# Shaping a nanobody against a RelE family toxin

A phenylalanine on one helix is the landmark of this site on a RelE family toxin from Bacteroidota, and the starting nanobody gathers its CDR1 loop around that ring. All structures here are computed models, and every binding outcome is a prediction drawn from them, not a measurement.

Target: MAYSISIAEVAENDIREAFLWYEEQKTNLGSLFGQHVSKAVESIQGNPLKTQIRYGNTRIFLLEKFPYGIHFRVNETKKHVLIVAVFHTSKDAESWTLRG

Starting nanobody: QVQLVESGGGLVQAGGSLRLSCAASGFSIMVWRMEWYRQAPGKEREGLASIGILGHGTRYADSVKGRFTISRDNAKNTVYLQMNSLKPEDTAVYYCNVDGFPGRGGGYNYWGQGTQVTVSA

Folding the sequences together gives this model.
Amino acid sequence: MAYSISIAEVAENDIREAFLWYEEQKTNLGSLFGQHVSKAVESIQGNPLKTQIRYGNTRIFLLEKFPYGIHFRVNETKKHVLIVAVFHTSKDAESWTLRG
Amino acid sequence: QVQLVESGGGLVQAGGSLRLSCAASGFSIMVWRMEWYRQAPGKEREGLASIGILGHGTRYADSVKGRFTISRDNAKNTVYLQMNSLKPEDTAVYYCNVDGFPGRGGGYNYWGQGTQVTVSA
Repeated sequence: MAYSISIAEVAENDIREAFLWYEEQKTNLGSLFGQHVSKAVESIQGNPLKTQIRYGNTRIFLLEKFPYGIHFRVNETKKHVLIVAVFHTSKDAESWTLRG
Repeated sequence: QVQLVESGGGLVQAGGSLRLSCAASGFSIMVWRMEWYRQAPGKEREGLASIGILGHGTRYADSVKGRFTISRDNAKNTVYLQMNSLKPEDTAVYYCNVDGFPGRGGGYNYWGQGTQVTVSA
């Protein structure tokens, strides 16, 4: 039984902001970023507990080719993953906890 | 600059199937929530299906759940609505929509021209 997954609205906004910023830098770079995020979400969904907790009950999956981390929480009882943020790796750690 | 063009509507007998397409230009559907609505004469526009960014998070109205399927092809910048087991009450103009673009809640939602679906008894 695989985990279900959803992306919080604020995390969708994070992804969109990064996507648009990369497209402004170079045509199709935003699309490449989006593809990497999508693959990472699939990897998280396939084995969400492999990634260790970094703060509270939130785990961070680091993208390989982009300086971003996917912040997510796992509900083991409901077998559900919630993506709560997609932050640039330079973002201040204190800001992370504002999302829960 | 932003444009949504629906196609694939037509006349079909009850029990039949149609696949609608929504071709987008001027923005990438990959990072926007895309939705299908319909409006029958004299009725309010009804939301039918929604697909979230990157293809995650599909939702359906109860009236179409199990019969309609929303999907997307990011390479073609196109959203689809597969409609099966059609009923006369599905007769309406069908619209594609991109929610919150630009600026959530602050302006225009972009709508296509619509495509007519007519289901004969």

Numbering is sequential along each chain, with no antibody scheme. The landmark is target F19, contacted by binder S28, M30 and V31. Binder V31 and W32 meet target R16, while CDR2 reaches target I7, E12, I15, V37, S38 and V41. Each variant is compared with the parent, the best design so far.

## P102S

Q: If the binder carries P102S, is its binding predicted to get stronger?

A: No, it stays about the same. Neither proline nor serine at this CDR3 position keeps steady contact with the target, and the parent stands.

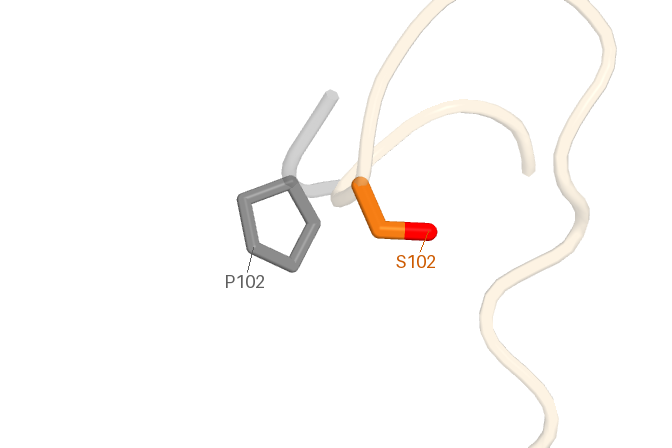
Binder mutation P102S, with the old side chain gray and the new one orange; target residues, blue in these close-ups, are too distant to appear here. Only one of the repeated predictions is pictured each time, with dashes for its possible hydrogen bonds; the text goes by what most predictions agree on, which may be fewer bonds.

## S28F/G52A/L54R/R104Y

Q: Characterise the predicted effect of S28F/G52A/L54R/R104Y on binding.

A: Strongly unfavourable, and the variant cannot be placed reliably on the target. In the parent, binder S28 touches target F19 and binder L54 rests on target V37 and S38, while the other mutated positions lack steady contacts. Arginine may suit the partly nonpolar patch at V37 poorly, but no mutation is isolated.

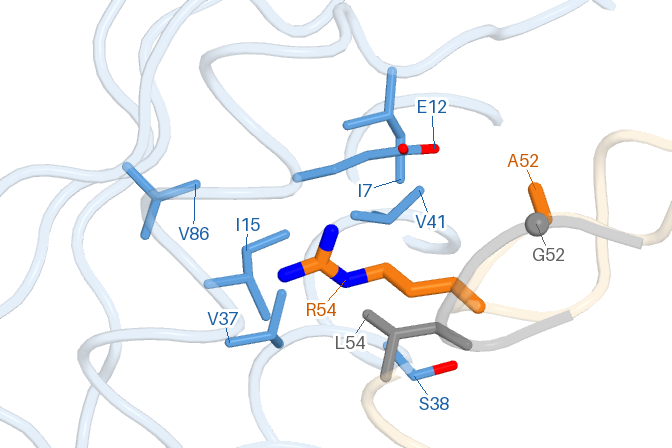
Binder L54R and G52A, laid onto the parent's pose, near target I7, E12, I15, V37 and S38.

## M30W/V31M/L54T/R104Y

Q: Does M30W/V31M/L54T/R104Y tend to improve or spoil modelled binding?

A: It spoils it badly, leaving no trustworthy pose. Binder M30 normally lies against target F19 and G34, and binder V31 against target R16 and F19. Larger side chains could crowd this helical surface, though shortening binder L54 may matter as much.

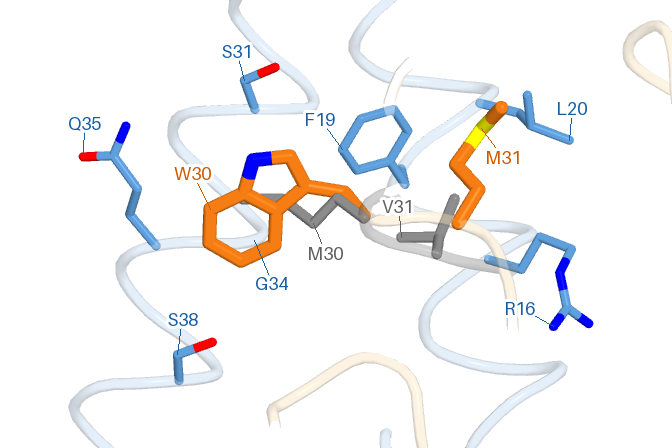
Binder M30W and V31M near target R16, F19, L20 and G34.

## M30T/I53K/L54T/R104N

Q: Would M30T/I53K/L54T/R104N strengthen predicted binding?

A: No, it would weaken greatly, and the binder's position becomes uncertain. Hydrophobic contact residues turn polar together, including binder I53, which sits against target E12 and I15. Lost nonpolar packing is a plausible shared cause.

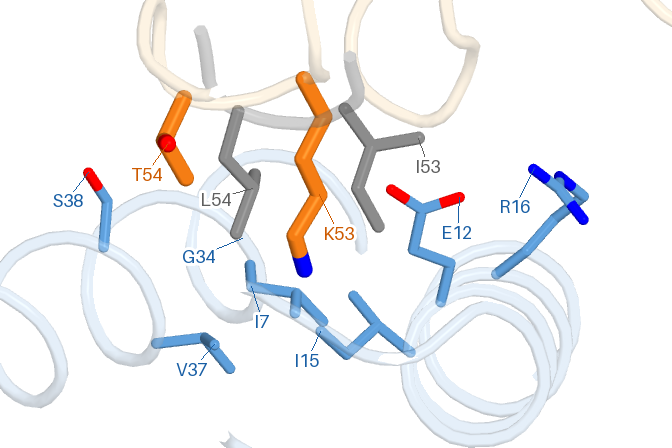
Binder I53K and L54T, laid onto the parent's pose, near target E12, I15, V37 and S38.

## M30L/G52S/G103S/G105S

Q: How does M30L/G52S/G103S/G105S affect computed binding?

A: Unfavourably: binding suffers. Binder L30 keeps methionine's contact with target G34 but loses target F19. Binder S52 only grazes target E12, and the CDR3 serines find no steady partner. The lost aromatic contact may be responsible, but replacing glycines could also restrict the loops, so the parent is kept.

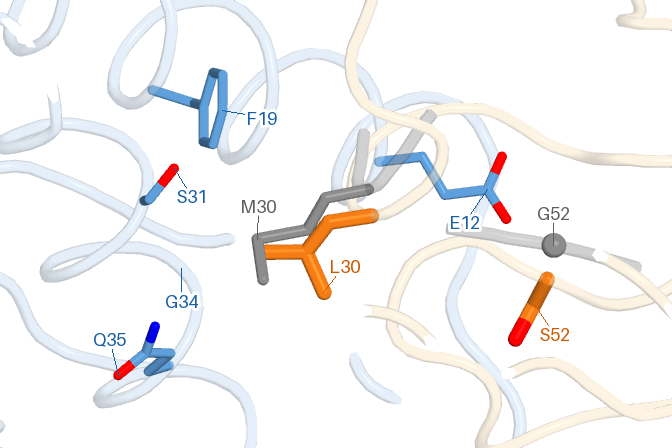
Binder M30L and G52S near target E12, F19 and G34.

## S28Y/I53N/L54N/R104N

Q: Is S28Y/I53N/L54N/R104N expected to improve or spoil binding?

A: It spoils it severely, and no dependable complex emerges. Asparagines replace the CDR2 side chains that cover target I15 and V37. Polar amides are probably poor partners for those residues, although the other mutations may contribute.

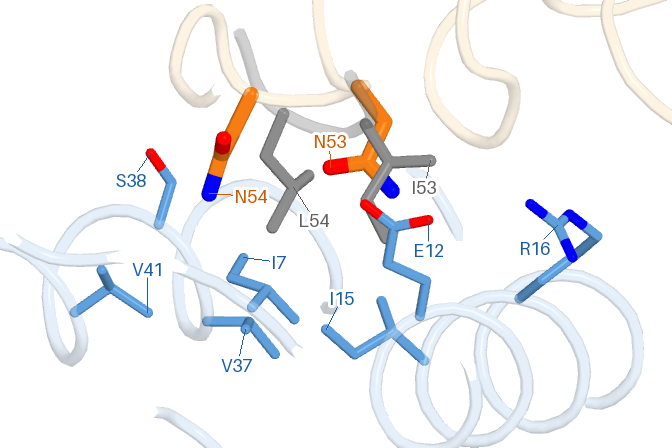
Binder I53N and L54N, laid onto the parent's pose, near target E12, I15, V37 and S38.

## L54F

Q: If the binder carries L54F, does modelled binding get stronger?

A: Yes, it does. Binder F54 retains leucine's contacts with target V37 and S38 and also reaches target I15. Binder I53 gains target I7, while binder H56 lets go of target I7 and V41. The broader ring appears to fill the hydrophobic space between the helices better, and this variant becomes the parent.

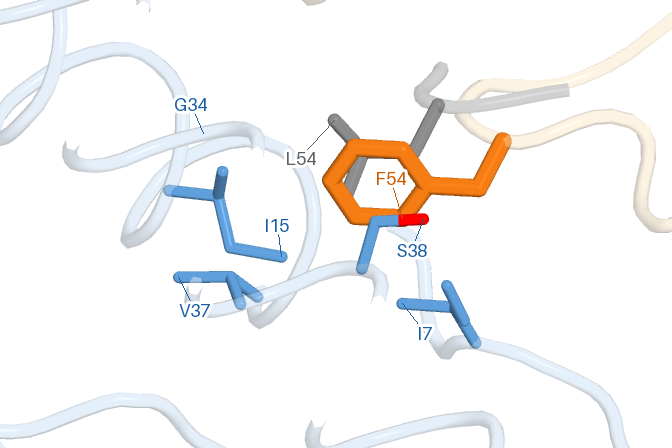
Binder L54F among target I7, I15, G34, V37 and S38.

## I53R

Q: Characterise the computed effect of I53R on binding.

A: Very unfavourable, with no credible placement of the binder. Binder I53 lies against target I7, E12 and I15. Arginine might seem a natural partner for the glutamate, but the result suggests that compact hydrophobic packing matters more here.

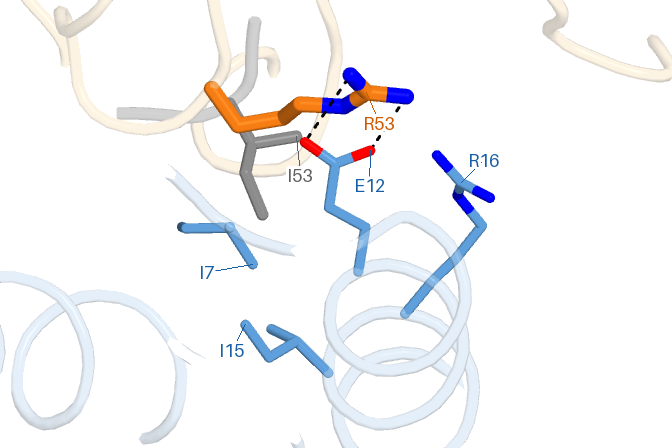
Binder I53R near target I7, E12, I15 and R16.

## V31P/I53L/D99N/Y108F

Q: Does V31P/I53L/D99N/Y108F tend to help or harm predicted binding?

A: It helps. Like valine, binder P31 contacts target R16 and F19 and hydrogen-bonds to R16 through its backbone. Binder L53 keeps target E12 and I15 and adds a backbone hydrogen bond to E12, while contact with target I7 passes to binder F54. Binder R33 gains a salt bridge to target E12, and the CDR3 mutations make no steady contact.

Better engagement of target E12 may explain the gain, but no single mutation can take the credit. The whole set enters the parent.

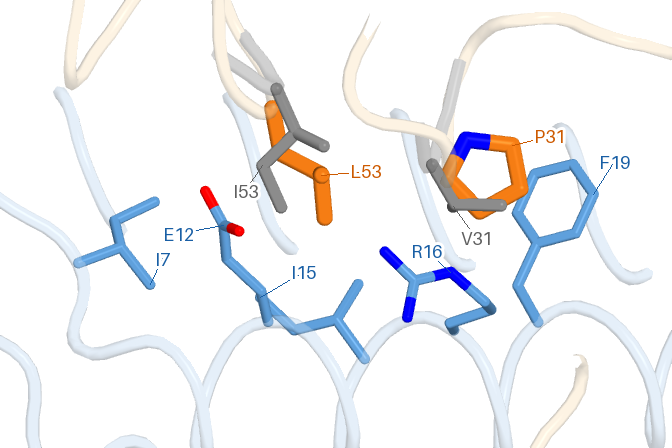
Binder I53L and V31P near target I7, E12, I15, R16 and F19.

## P102Y

Q: Would P102Y make predicted binding stronger?

A: No, it would stay about the same. Binder P102 now brushes target R16 and E17. Tyrosine instead leans on target L20, and the backbone of binder G103 bonds to target E17. These contacts bring no clear gain, so proline stays.

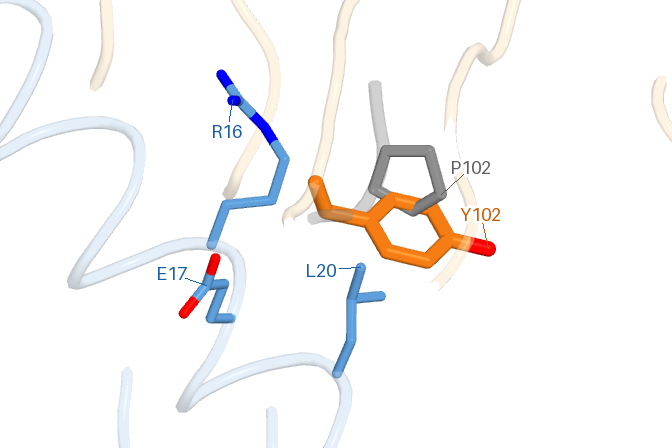
Binder P102Y near target R16, E17 and L20.

## P31R

Q: What is the modelled effect of P31R on binding?

A: Sharply unfavourable, and the pose becomes unreliable. Binder P31 nestles against target R16 and F19. A long, positive side chain could crowd that spot or repel the target's arginine.

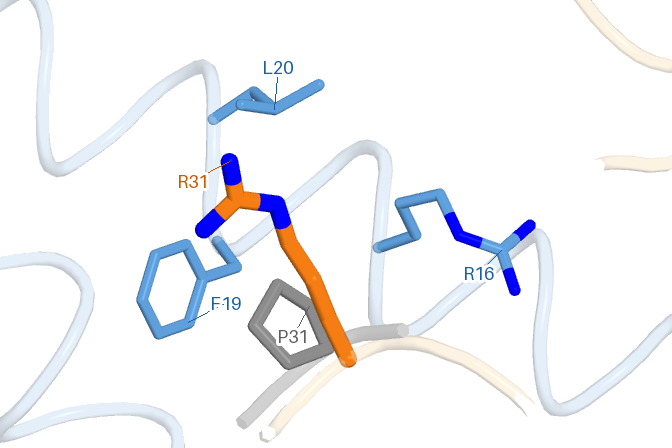
Binder P31R near target R16, F19 and L20.

## S28P/P31V/P102S/F108Y

Q: Is S28P/P31V/P102S/F108Y predicted to improve or spoil binding?

A: It tends to spoil it. Binder P28 and V31 preserve the parent's contacts with target F19 and R16, binder S102 skims target R16 and L20, and binder Y108 has no steady partner. Binder F101 even gains a backbone hydrogen bond to target R16. The contacts do not explain the decline, and the variant is dropped.

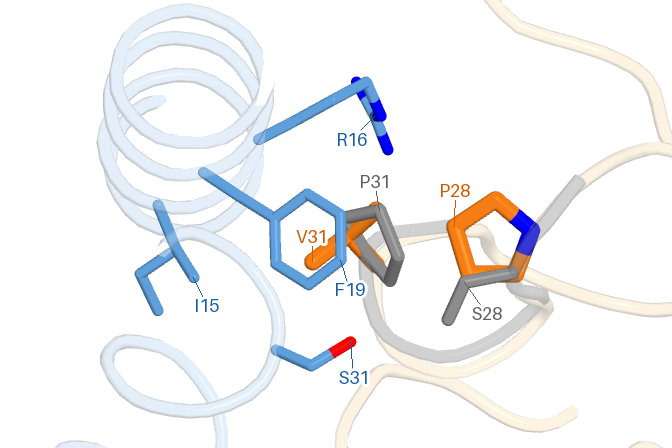
Binder P31V and S28P near target I15, R16, F19 and S31.

## P31E

Q: If the binder carries P31E, is binding expected to get stronger?

A: No, it weakens greatly, with no convincing pose to replace proline's fit against target R16 and F19. Glutamate could in principle pair with that arginine, yet it fares as poorly as the opposite charge. The position probably needs a compact, nonpolar side chain.

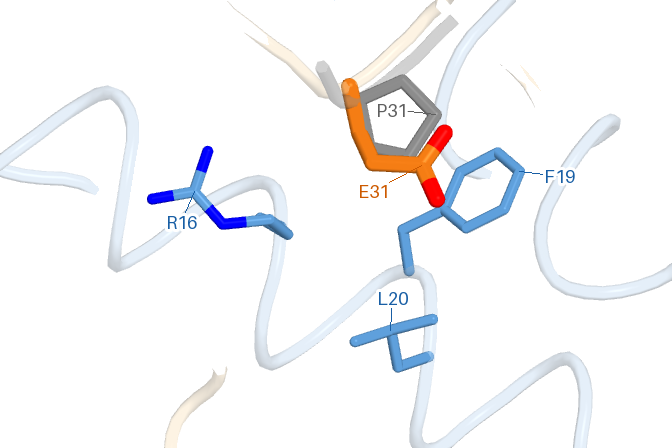
Binder P31E near target R16, F19 and L20.

## G52Y

Q: Characterise the predicted effect of G52Y on binding.

A: Strongly unfavourable. Binder G52 hardly meets target E12, whereas tyrosine presses on target S6, I7 and E12 and hydrogen-bonds to the I7 backbone. However, binder L53 loses its backbone bond to target E12, binder S28 leaves target F19, and binder M30 trades target G34 for S31. Binder F54 picks up target F19 and G34. The ring seems to push the binder out of its seat, so the parent keeps glycine.

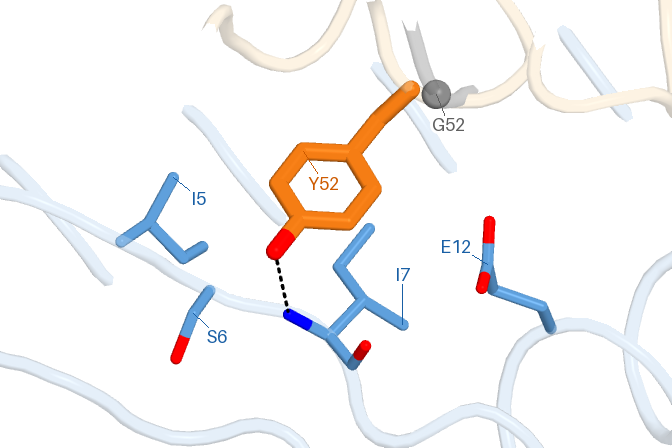
Binder G52Y near target I5, S6, I7 and E12.

## S28T/L53A/F54L/R104D

Q: Does S28T/L53A/F54L/R104D tend to improve or spoil computed binding?

A: It spoils it considerably. Binder T28 still touches target F19. Binder A53 holds target E12 but loses I15, and binder L54 loses target I7 while gaining G34. Binder H56 regains target V41. In the parent, binder R104 lies on target W21 and forms a salt bridge with target E24, and aspartate does neither. Thinner hydrophobic packing and the lost charge pair probably both count, though they cannot be separated.

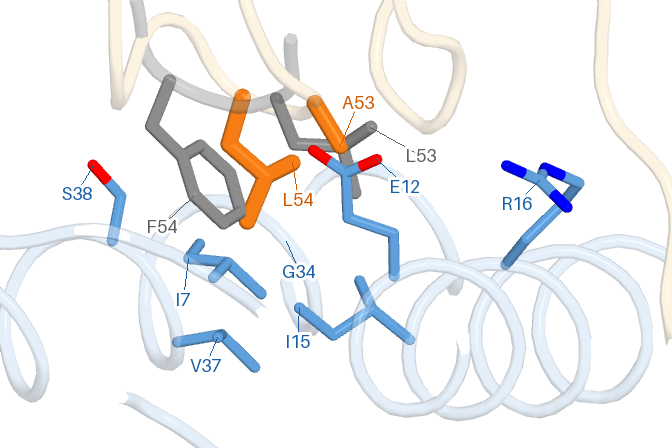
Binder F54L and L53A near target I7, E12, I15, G34, V37 and S38.

## G103T

Q: Would G103T strengthen modelled binding?

A: No, it would remain much the same. Binder T103 turns glycine's glancing contact with target E17 into a hydrogen bond. Such a bond may do little more than replace one with water, and the mutation is not adopted.

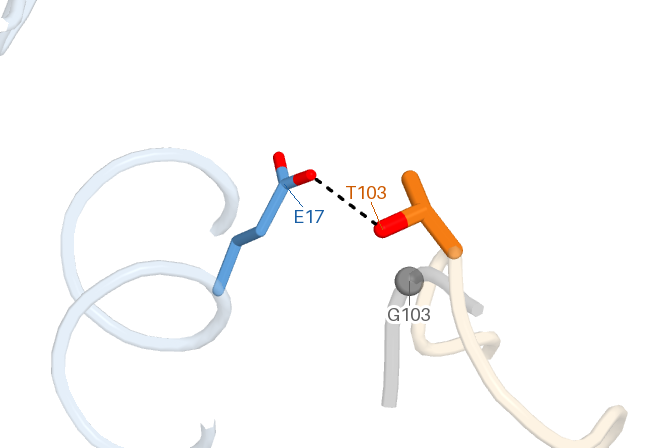
Binder G103T beside target E17.

## S28L

Q: How is S28L expected to affect binding?

A: The effect is neutral, with binding essentially unaltered. Leucine touches target F19 just as serine does. Extra nonpolar bulk seems to add little here, so the parent keeps serine.

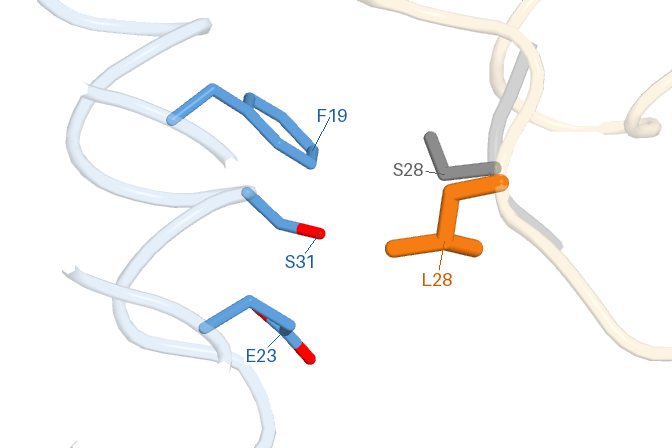
Binder S28L near target F19, E23 and S31.

## P102S

Q: In the present parent, does P102S tend to improve or spoil predicted binding?

A: It improves it. Like proline, binder S102 only brushes target R16 and E17, now also L20. Its neighbours gain backbone hydrogen bonds, binder F101 to target R16 and binder G103 to target E17. Serine may let CDR3 settle against the helix in a way that tyrosine, which gains only the E17 bond, does not.

The mutation is kept. It is neutral in the starting design and part of a weaker combination with S28P/P31V/F108Y, so its predicted value appears to depend on context.

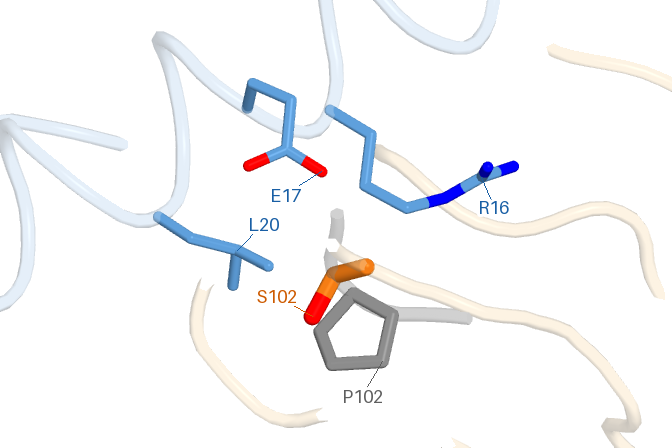
Binder P102S near target R16, E17 and L20.

## What this target wants from a binder

The best design overall carries V31P/I53L/L54F/D99N/P102S/Y108F. It is predicted to bind far better than the starting nanobody, and its interface is modelled with confidence.

Final sequence: QVQLVESGGGLVQAGGSLRLSCAASGFSIMPWRMEWYRQAPGKEREGLASIGLFGHGTRYADSVKGRFTISRDNAKNTVYLQMNSLKPEDTAVYYCNVNGFSGRGGGFNYWGQGTQVTVSA

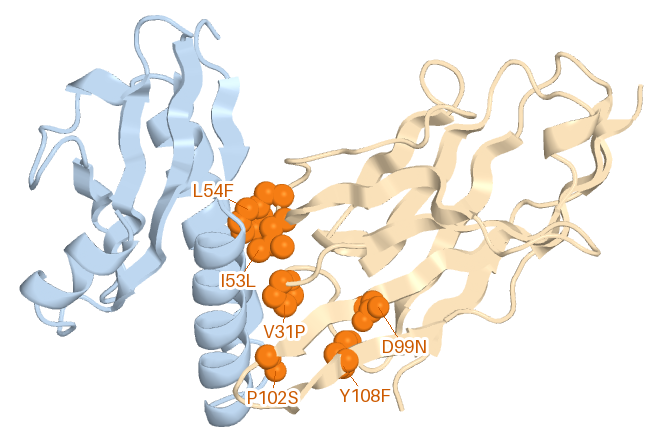
The final complex, with the target pale blue, the binder pale orange and side chains that differ from the start as orange spheres.

The predictions favour a hydrophobic CDR2 tip, with leucine at binder position 53 against target E12 and I15, and phenylalanine at 54 across target I7, I15, V37 and S38. In CDR1 they favour a compact nonpolar residue at 31, beside target R16 and F19. The best design also retains binder M30 on target F19 and G34, and binder W32 on target R16. Binder position 28 accepts serine or leucine.

Polar contacts surround this core. Binder R33 pairs with target E12 and binder R104 with target E24, although neither arginine is tested alone. Backbone bonds reach target E12, R16 and E17, with serine at binder position 102 apparently helping CDR3 supply its share.

The predictions argue against charge at binder position 31, arginine at 53, a bulky ring at 52, and combinations that shrink the CDR2 tip or make it polar. They favour side chains that add packing while keeping the existing anchors in place.